User: The target is a Rha family transcriptional regulator from Alcaligenaceae.

Target sequence: MHDSKLIDALGGTVEVAELCELTTGAVSQWRINGIPKGWKRFFRSHRPDVYQAWEGSMLPSQTMGPPAAGRNHA

Starting nanobody, numbered sequentially: EVKLVESGGGLVQPGGSLRLSCAASGSTGRFHLMGWYRQTPGKQRDLVADISLRGSSGYGDSVKGRFTISRDNTKNTVYLQMNSLKPEDTAVYYCYGMDSRNGEYWGQGTQVTVSS

Modelled complex:
């Protein structure tokens, strides 16, 4: 997962912290631990152009990304 | 224990309106992100709308301009005003919350049916 690259594409740690209304420390932790799924969905809805460009820049080796795993029943 | 409880679903005619509510109860802390997702049988849950703690909102493309999300932080409650409802809005609507530790919480779902 290249979540640190998404943070950069959104404008870096400070910009993302402002968008999410969180501390820069919290967003810096995401570079290590990954962006929480709920915040990824937030970025998709709020910055769809950036999110789609980042998603498309990942290796497209017929990856069967987890579309079923992303579906929540409850 | 934290619970999210939806209300306000039901049957409505095309062009009508509904207002969904979701109250969070249980342990302390406010949700940094709250929102609504919907699901039809055989499909993935889709984002309808979400809203940050200070009120910045986002919408799915199919509902933008028709639905409005809001929240009342003093009641730990999120609302979805749904206007100009269409049959394709028929789904189970789930309340969603994410706390300060990135824990995700889901309501039990409420049925919205748009049909004449």
């Amino acid at each position: 997962m290249h979540d640190s690259k998404l943070i950069d594409a959104l404008g870096g740690t400070v910009e993302v912290a402002e968008l999410c209304e969180l501390t820069t420390g919290a967003v810096s932790q995401w570079r290590i631990n990954g962006i929480p799924k709920g915040w990824k969905r937030f970025f998709r809805s709020h910055r769809p152009d950036v999110y789609q460009a980042w998603e498309g820049s990942m290796l497209p080796s017929q990856t069967m990304g987890p579309p079923a795993a992303g579906r929540n029943h409850a | 224990e934290v619970k999210l409880v939806e209300s306000g679903g039901g049957l409505v005619q095309p062009g009508g309106s509904l207002r969904l509510s979701c109250a969070a109860s249980g342990s302390t802390g406010r949700f940094h992100l709250m929102g609504w997702y919907r699901q039809t049988p055989g499909k993935q849950r889709d984002l309808v709308a979400d809203i940050s703690l200070r009120g910045s909102s986002g919408y799915g493309d199919s509902v933008k301009g028709r639905f409005t999300i809001s929240r009342d932080n003093t009641k730990n409650t999120v609302y979805l005003q749904m206007n100009s409802l269409k049959p394709e809005d028929t789904a189970v609507y789930y309340c969603y919350g994410m706390d300060s530790r990135n824990g995700e919480y889901w309501g039990q779902g409420t049925q919205v049916t748009v049909s004449s």

Model: All structures and binding outcomes here are computed, and none is measured.

User: If we swap in M98R, does the binder hold onto the target any differently?

Model: Yes, its predicted hold is weaker. Met98, in the binder's CDR3, rests against the target's helical Gly38 and Trp39. With arginine, the complex cannot be modelled reliably. A charged tip may suit this largely nonpolar patch poorly. The starting design remains the reference.

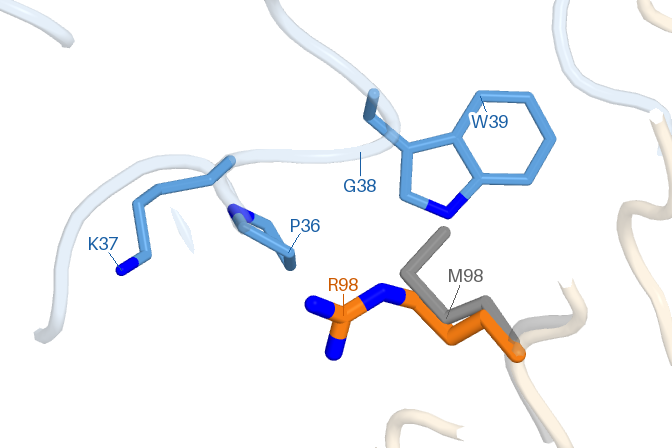
M98R overlaid on the reference complex near target Gly38 and Trp39, with the old side chain gray, the new orange and target residues blue. Here and below, any dashes link polar atoms that lie close in one sampled model; only those that persist from model to model count as bonds in the text.

User: Does the S52A/G58N variant, in CDR2, enhance binding?

Model: No, predicted binding is essentially unaltered. Binder Ser52 hydrogen-bonds to target Glu21, whereas alanine only grazes Cys20, Glu21 and Trp39. Binder Gly58 makes a backbone hydrogen bond to target His46; asparagine also bonds to His46 and lies against it, Phe42 and Ser45. A loss and a gain may cancel. Neither substitution is kept.

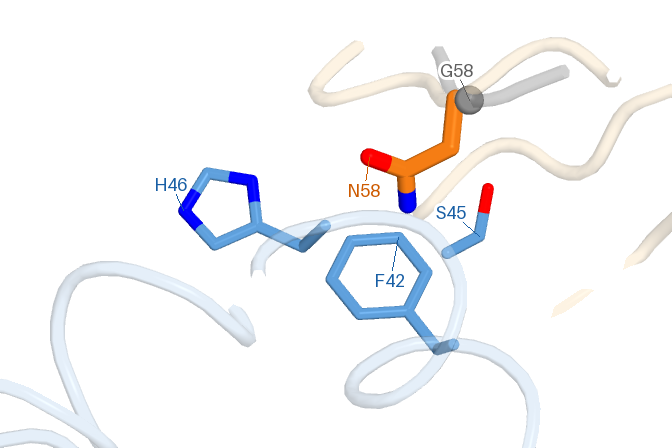
G58N beside target Phe42, Ser45 and His46.

User: Claim: L33S makes a better binder than the reference. Agree or disagree?

Model: Disagree; it is predicted to be about equal. Leu33, in CDR1, leans on target Trp39 and Phe42, while serine finds no lasting partner. The binder shifts, losing its His32 contact with target Leu22 and its Gly58 bond to His46. The contacts don't explain why this costs so little. Leucine stays.

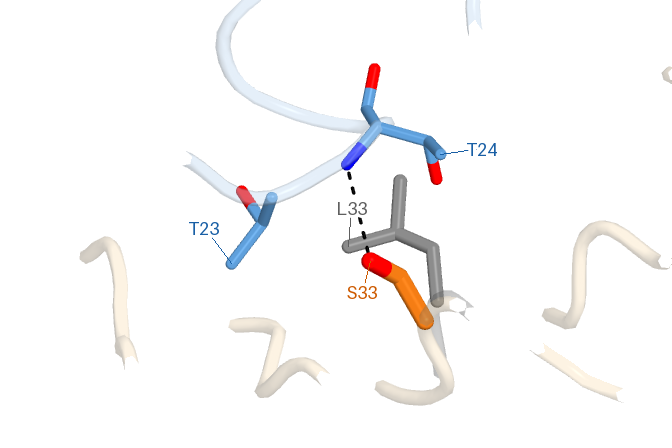
L33S near target Thr23 and Thr24, with the old binder overlaid on the new arrangement.

User: With H32R/L33I, does the binder hold on any differently?

Model: Yes, its predicted hold is far better. In CDR1, His32 touches target Leu22, and arginine reaches Trp39 as well. Ile33 keeps leucine's contacts with Trp39 and Phe42. Elsewhere, binder Leu47 meets target Ser45, and binder Asn102 gains a hydrogen bond to Trp39. Fuller coverage of that tryptophan may help, though neither substitution can be credited alone. This variant becomes the reference.

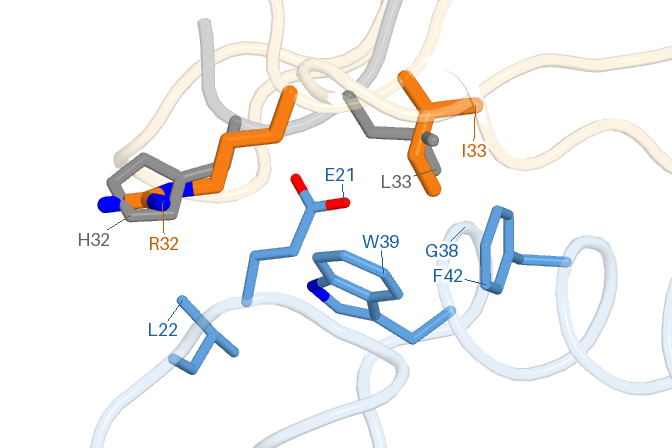
H32R/L33I beside target Leu22, Trp39 and Phe42.

User: Does E104F enhance binding?

Model: No, it greatly reduces predicted binding. Glu104, in CDR3, forms a salt bridge with target Arg41. Phenylalanine cannot pair with that charge, a likely cause, although the variant gives no dependable structure to inspect. Glutamate stays.

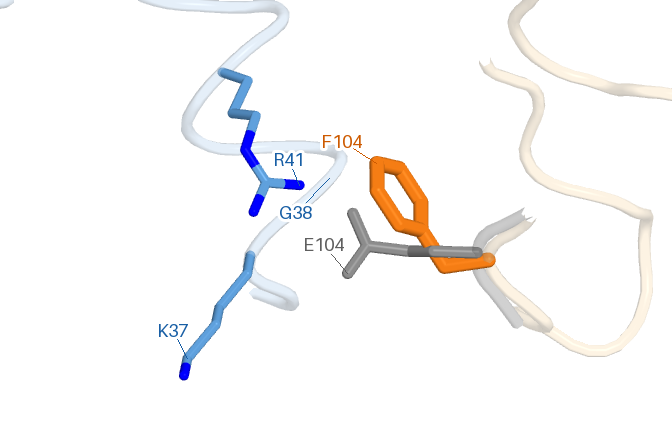
E104F overlaid on the reference complex near target Gly38 and Arg41.

User: Claim: M98W beats the reference. Agree or disagree?

Model: Disagree; it is predicted to bind far worse, and its placement is uncertain. Tryptophan is hydrophobic like methionine, but its rigid rings may not fit against target Gly38 and Trp39. We keep Met98.

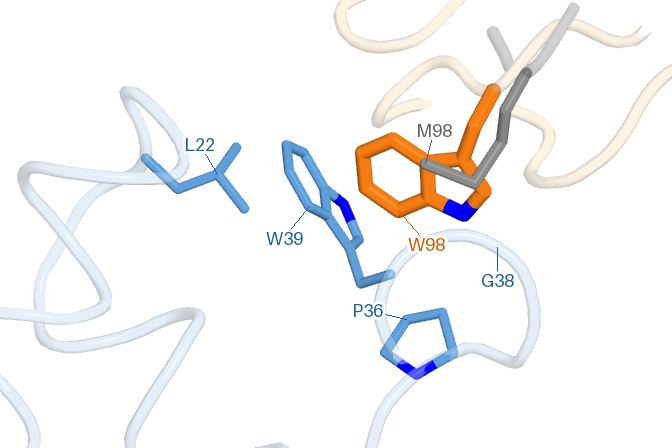
M98W near target Pro36, Gly38 and Trp39.

User: Does swapping in R54Y/M98T change the binder's hold?

Model: Yes, the modelled hold is much weaker, with no trustworthy complex. Tyrosine removes the charge of CDR2's Arg54, which pairs with target Glu21 in the reference. Threonine is shorter than Met98 and may fall short of target Gly38 and Trp39. Either or both could be responsible, and both are dropped.

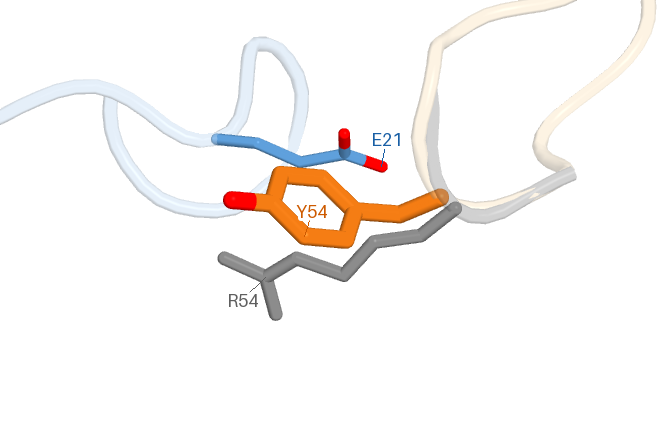
R54Y overlaid on the reference complex beside target Glu21.

User: Does M98R enhance binding now that the reference carries H32R/L33I?

Model: No, it sharply reduces predicted binding. Methionine's contacts with target Gly38 and Trp39 again give way to an unreliable model. The target's nearby Lys37 and Arg41 may make another positive charge unwelcome. The reference stands.

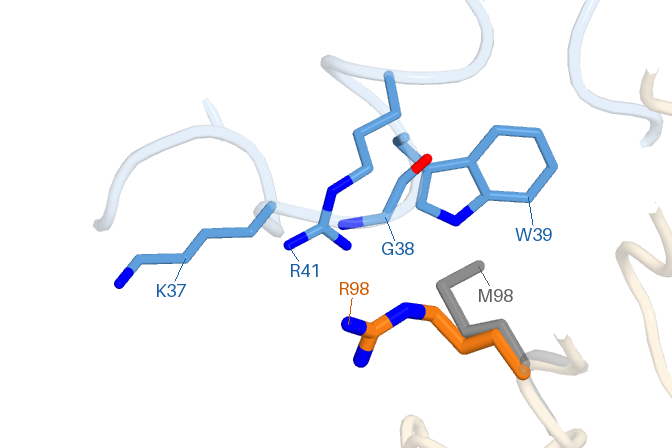
M98R overlaid on the reference complex near target Lys37, Gly38, Trp39 and Arg41.

User: Claim: M98Y is a better binder. Agree or disagree?

Model: Disagree; its predicted binding is far worse, with no clear placement on the target. Taken together, the substitutions here suggest that target Gly38 and Trp39 favor a slim, flexible, uncharged neighbor. Methionine stays.

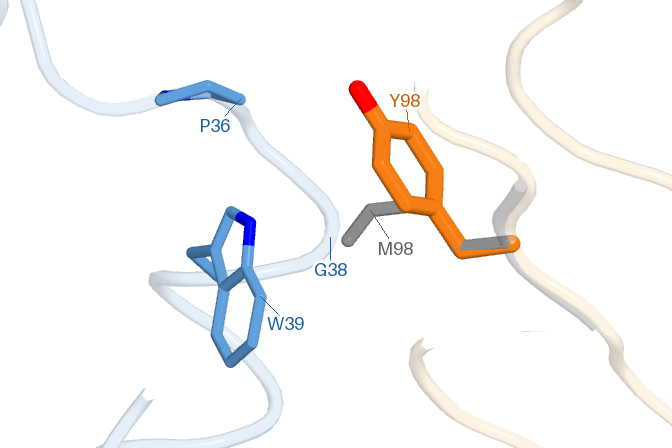
M98Y overlaid on the reference complex near target Gly38 and Trp39.

User: If we swap in E104D, does the binder hold on differently?

Model: Yes, it loses some hold in the prediction. Aspartate retains the salt bridge to target Arg41, so the contacts alone don't explain the decline. Being one carbon shorter, it may make that bridge with poorer geometry. Glu104 is retained.

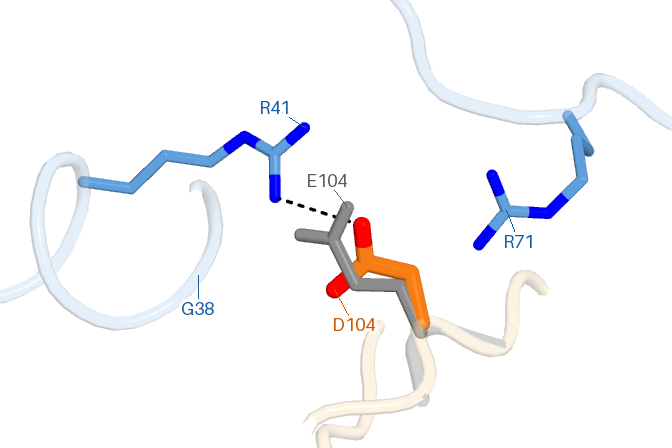
E104D near target Gly38 and Arg41, with the old binder overlaid on the new arrangement.

User: Does the Y96F variant enhance binding?

Model: No, computed binding is about the same. Tyr96, at the base of CDR3, brushes target Gly38 and Arg41, and phenylalanine brushes only Arg41. Binder Tyr59 and Glu104 gain hydrogen bonds to the backbones of target Ser45 and Gly38, respectively, without a net benefit. The hydroxyl seems dispensable, but the reference is unchanged.

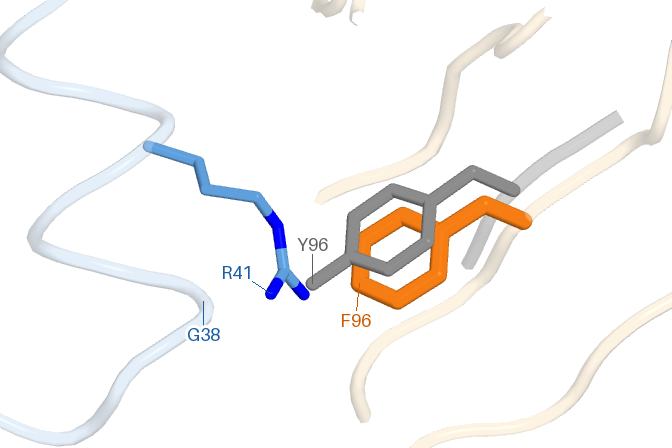
Y96F beside target Gly38 and Arg41.

User: Claim: S56R improves on the reference. Agree or disagree?

Model: Agree, it is predicted to bind better. Ser56, in CDR2, makes a backbone hydrogen bond to target His46. Arginine instead lies against target Leu19 and forms a salt bridge with Glu21. Its reach and charge appear to outweigh losing that bond and the one from binder Gly58 to His46. This is the new reference.

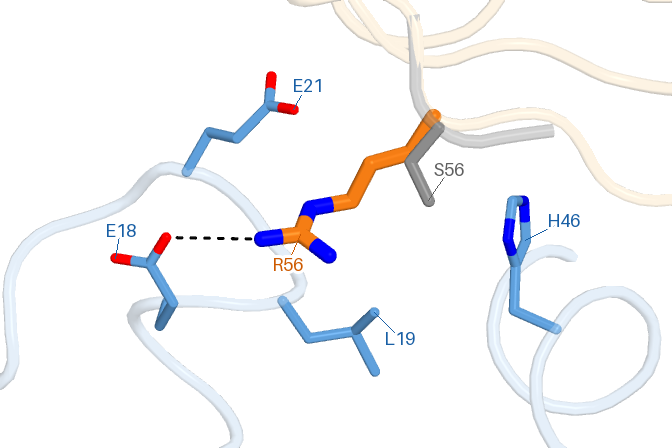
S56R among target Leu19, Glu21 and His46.

User: Does putting in D50F alter the binder's hold?

Model: Yes, the predicted hold is far weaker. Asp50, in CDR2, hydrogen-bonds to target His46, which phenylalanine can only press against. The binder also loses the Arg56 bridge to Glu21, the Tyr96 contact with Arg41 and the Asn102 bond to Trp39. It gains an Arg54 bridge to Glu21 and a Met98 contact with Phe42, apparently too little compensation. Aspartate stays.

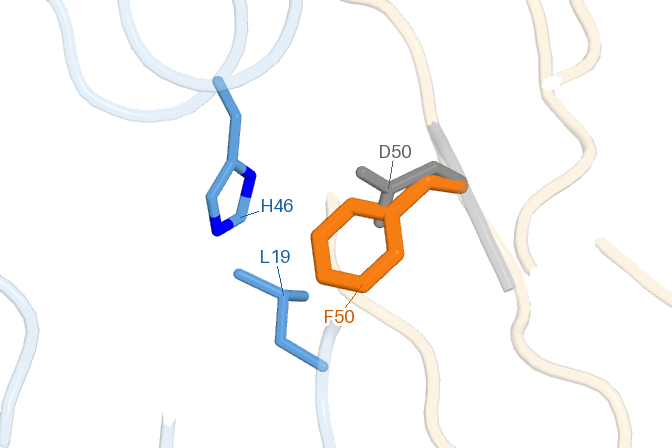
D50F near target Leu19 and His46, with the old binder overlaid on the new arrangement.

User: Does R32W/D50G enhance binding?

Model: No, it reduces predicted binding by a wide margin. Binder Trp32 touches target Trp39 but gives up arginine's contact with Leu22. Gly50 loses the His46 bond and only skims Ser45. Binder Tyr59 gains a backbone bond to Ser45, but Ser52 and Arg56 lose their polar links to Glu21, and Asn102 its bond to Trp39. Losing Asp50 may again matter, though the two effects can't be separated. Neither substitution is kept.

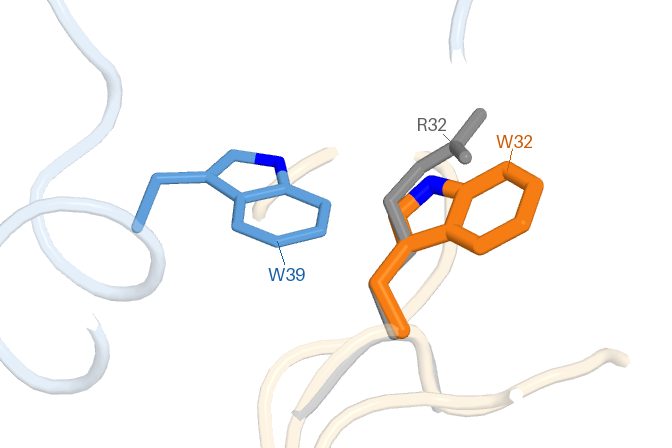
R32W beside target Trp39, with the old binder overlaid on the new arrangement.

User: Claim: S52A on its own beats the reference. Agree or disagree?

Model: Disagree; it is expected to bind worse. Alanine trades serine's hydrogen bond to target Glu21 for contact with Phe42. Binder Arg56 loses its Glu21 bridge and lies against His46, while binder Trp106 leaves Arg41. A methyl group probably offers too little in return. The earlier, neutral variant with this substitution also carried Asn58 and had no Arg56 bridge to lose. Serine stays.

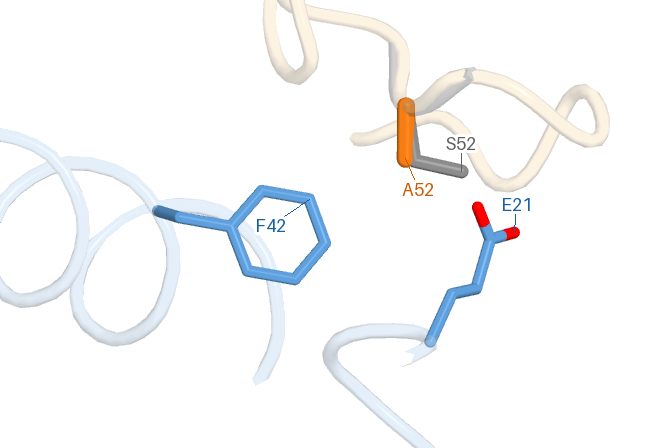
S52A between target Glu21 and Phe42.

User: If we swap in S52F, does the binder hold on differently?

Model: Yes, it holds on better in the model. Phenylalanine also gives up the Glu21 hydrogen bond, but nestles against target Cys20, Glu21, Trp39 and Phe42. Binder Asn102 adds packing against Trp39, while Arg54 and Arg56 lose theirs against Glu21 and Leu19, respectively. The ring seems to fill a hollow that alanine cannot, more than repaying the lost bond. This variant becomes the reference.

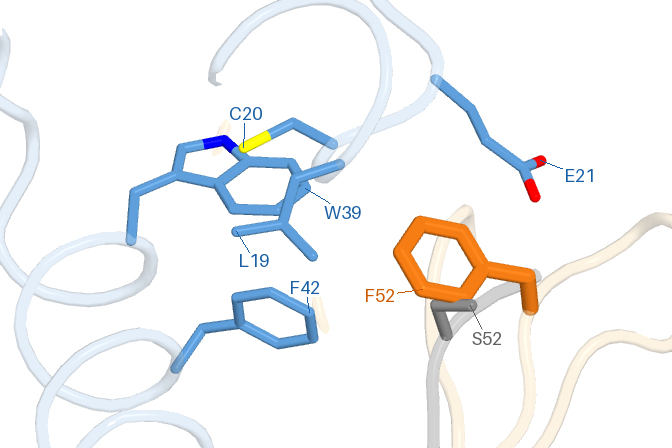
S52F among target Cys20, Glu21, Trp39 and Phe42.

User: Does N102S enhance binding?

Model: No, predicted binding hardly changes. Like CDR3's Asn102, serine touches target Pro36 and hydrogen-bonds to Trp39. It loses the packing against Trp39, while binder Tyr37 gains a bond to target Ser45. Either small polar residue seems adequate, and asparagine stays.

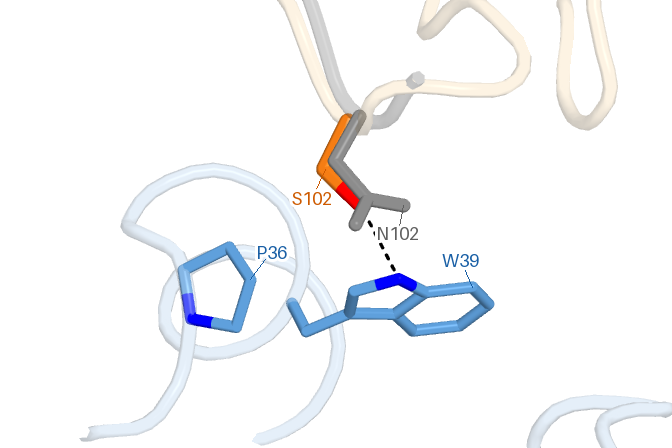
N102S beside target Pro36 and Trp39.

User: Which design comes out best overall?

Model: The one carrying H32R/L33I/S52F/S56R. It is predicted to bind far better than the starting nanobody, and its interface is modelled with confidence.

Final sequence: EVKLVESGGGLVQPGGSLRLSCAASGSTGRFRIMGWYRQTPGKQRDLVADIFLRGRSGYGDSVKGRFTISRDNTKNTVYLQMNSLKPEDTAVYYCYGMDSRNGEYWGQGTQVTVSS

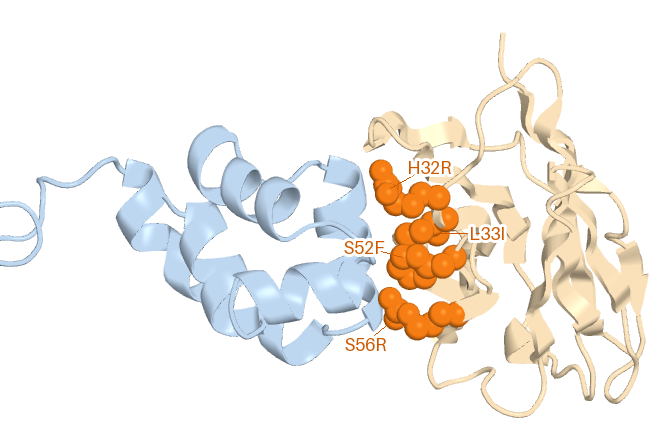
The final complex, with the target pale blue, the binder pale orange and side chains that differ from the start as orange spheres.

User: What does this target want from a binder?

Model: The predictions favor close packing around target Trp39 and Phe42. The binder supplies an aromatic ring at 52, the Arg32 and Ile33 pair, and a slender methionine at 98, which also covers Gly38.

Around that patch, they favor matched polar partners: binder Arg56 for target Glu21 and the Leu19 backbone, Asp50 for His46, and Glu104, with its full length, for Arg41. A small hydrogen-bonding residue serves at 102, and either tyrosine or phenylalanine at 96.

They disfavor arginine or aromatic rings at 98, phenylalanine or aspartate at 104, phenylalanine at 50, and giving up the hydrogen bond at 52 without substantial packing in return.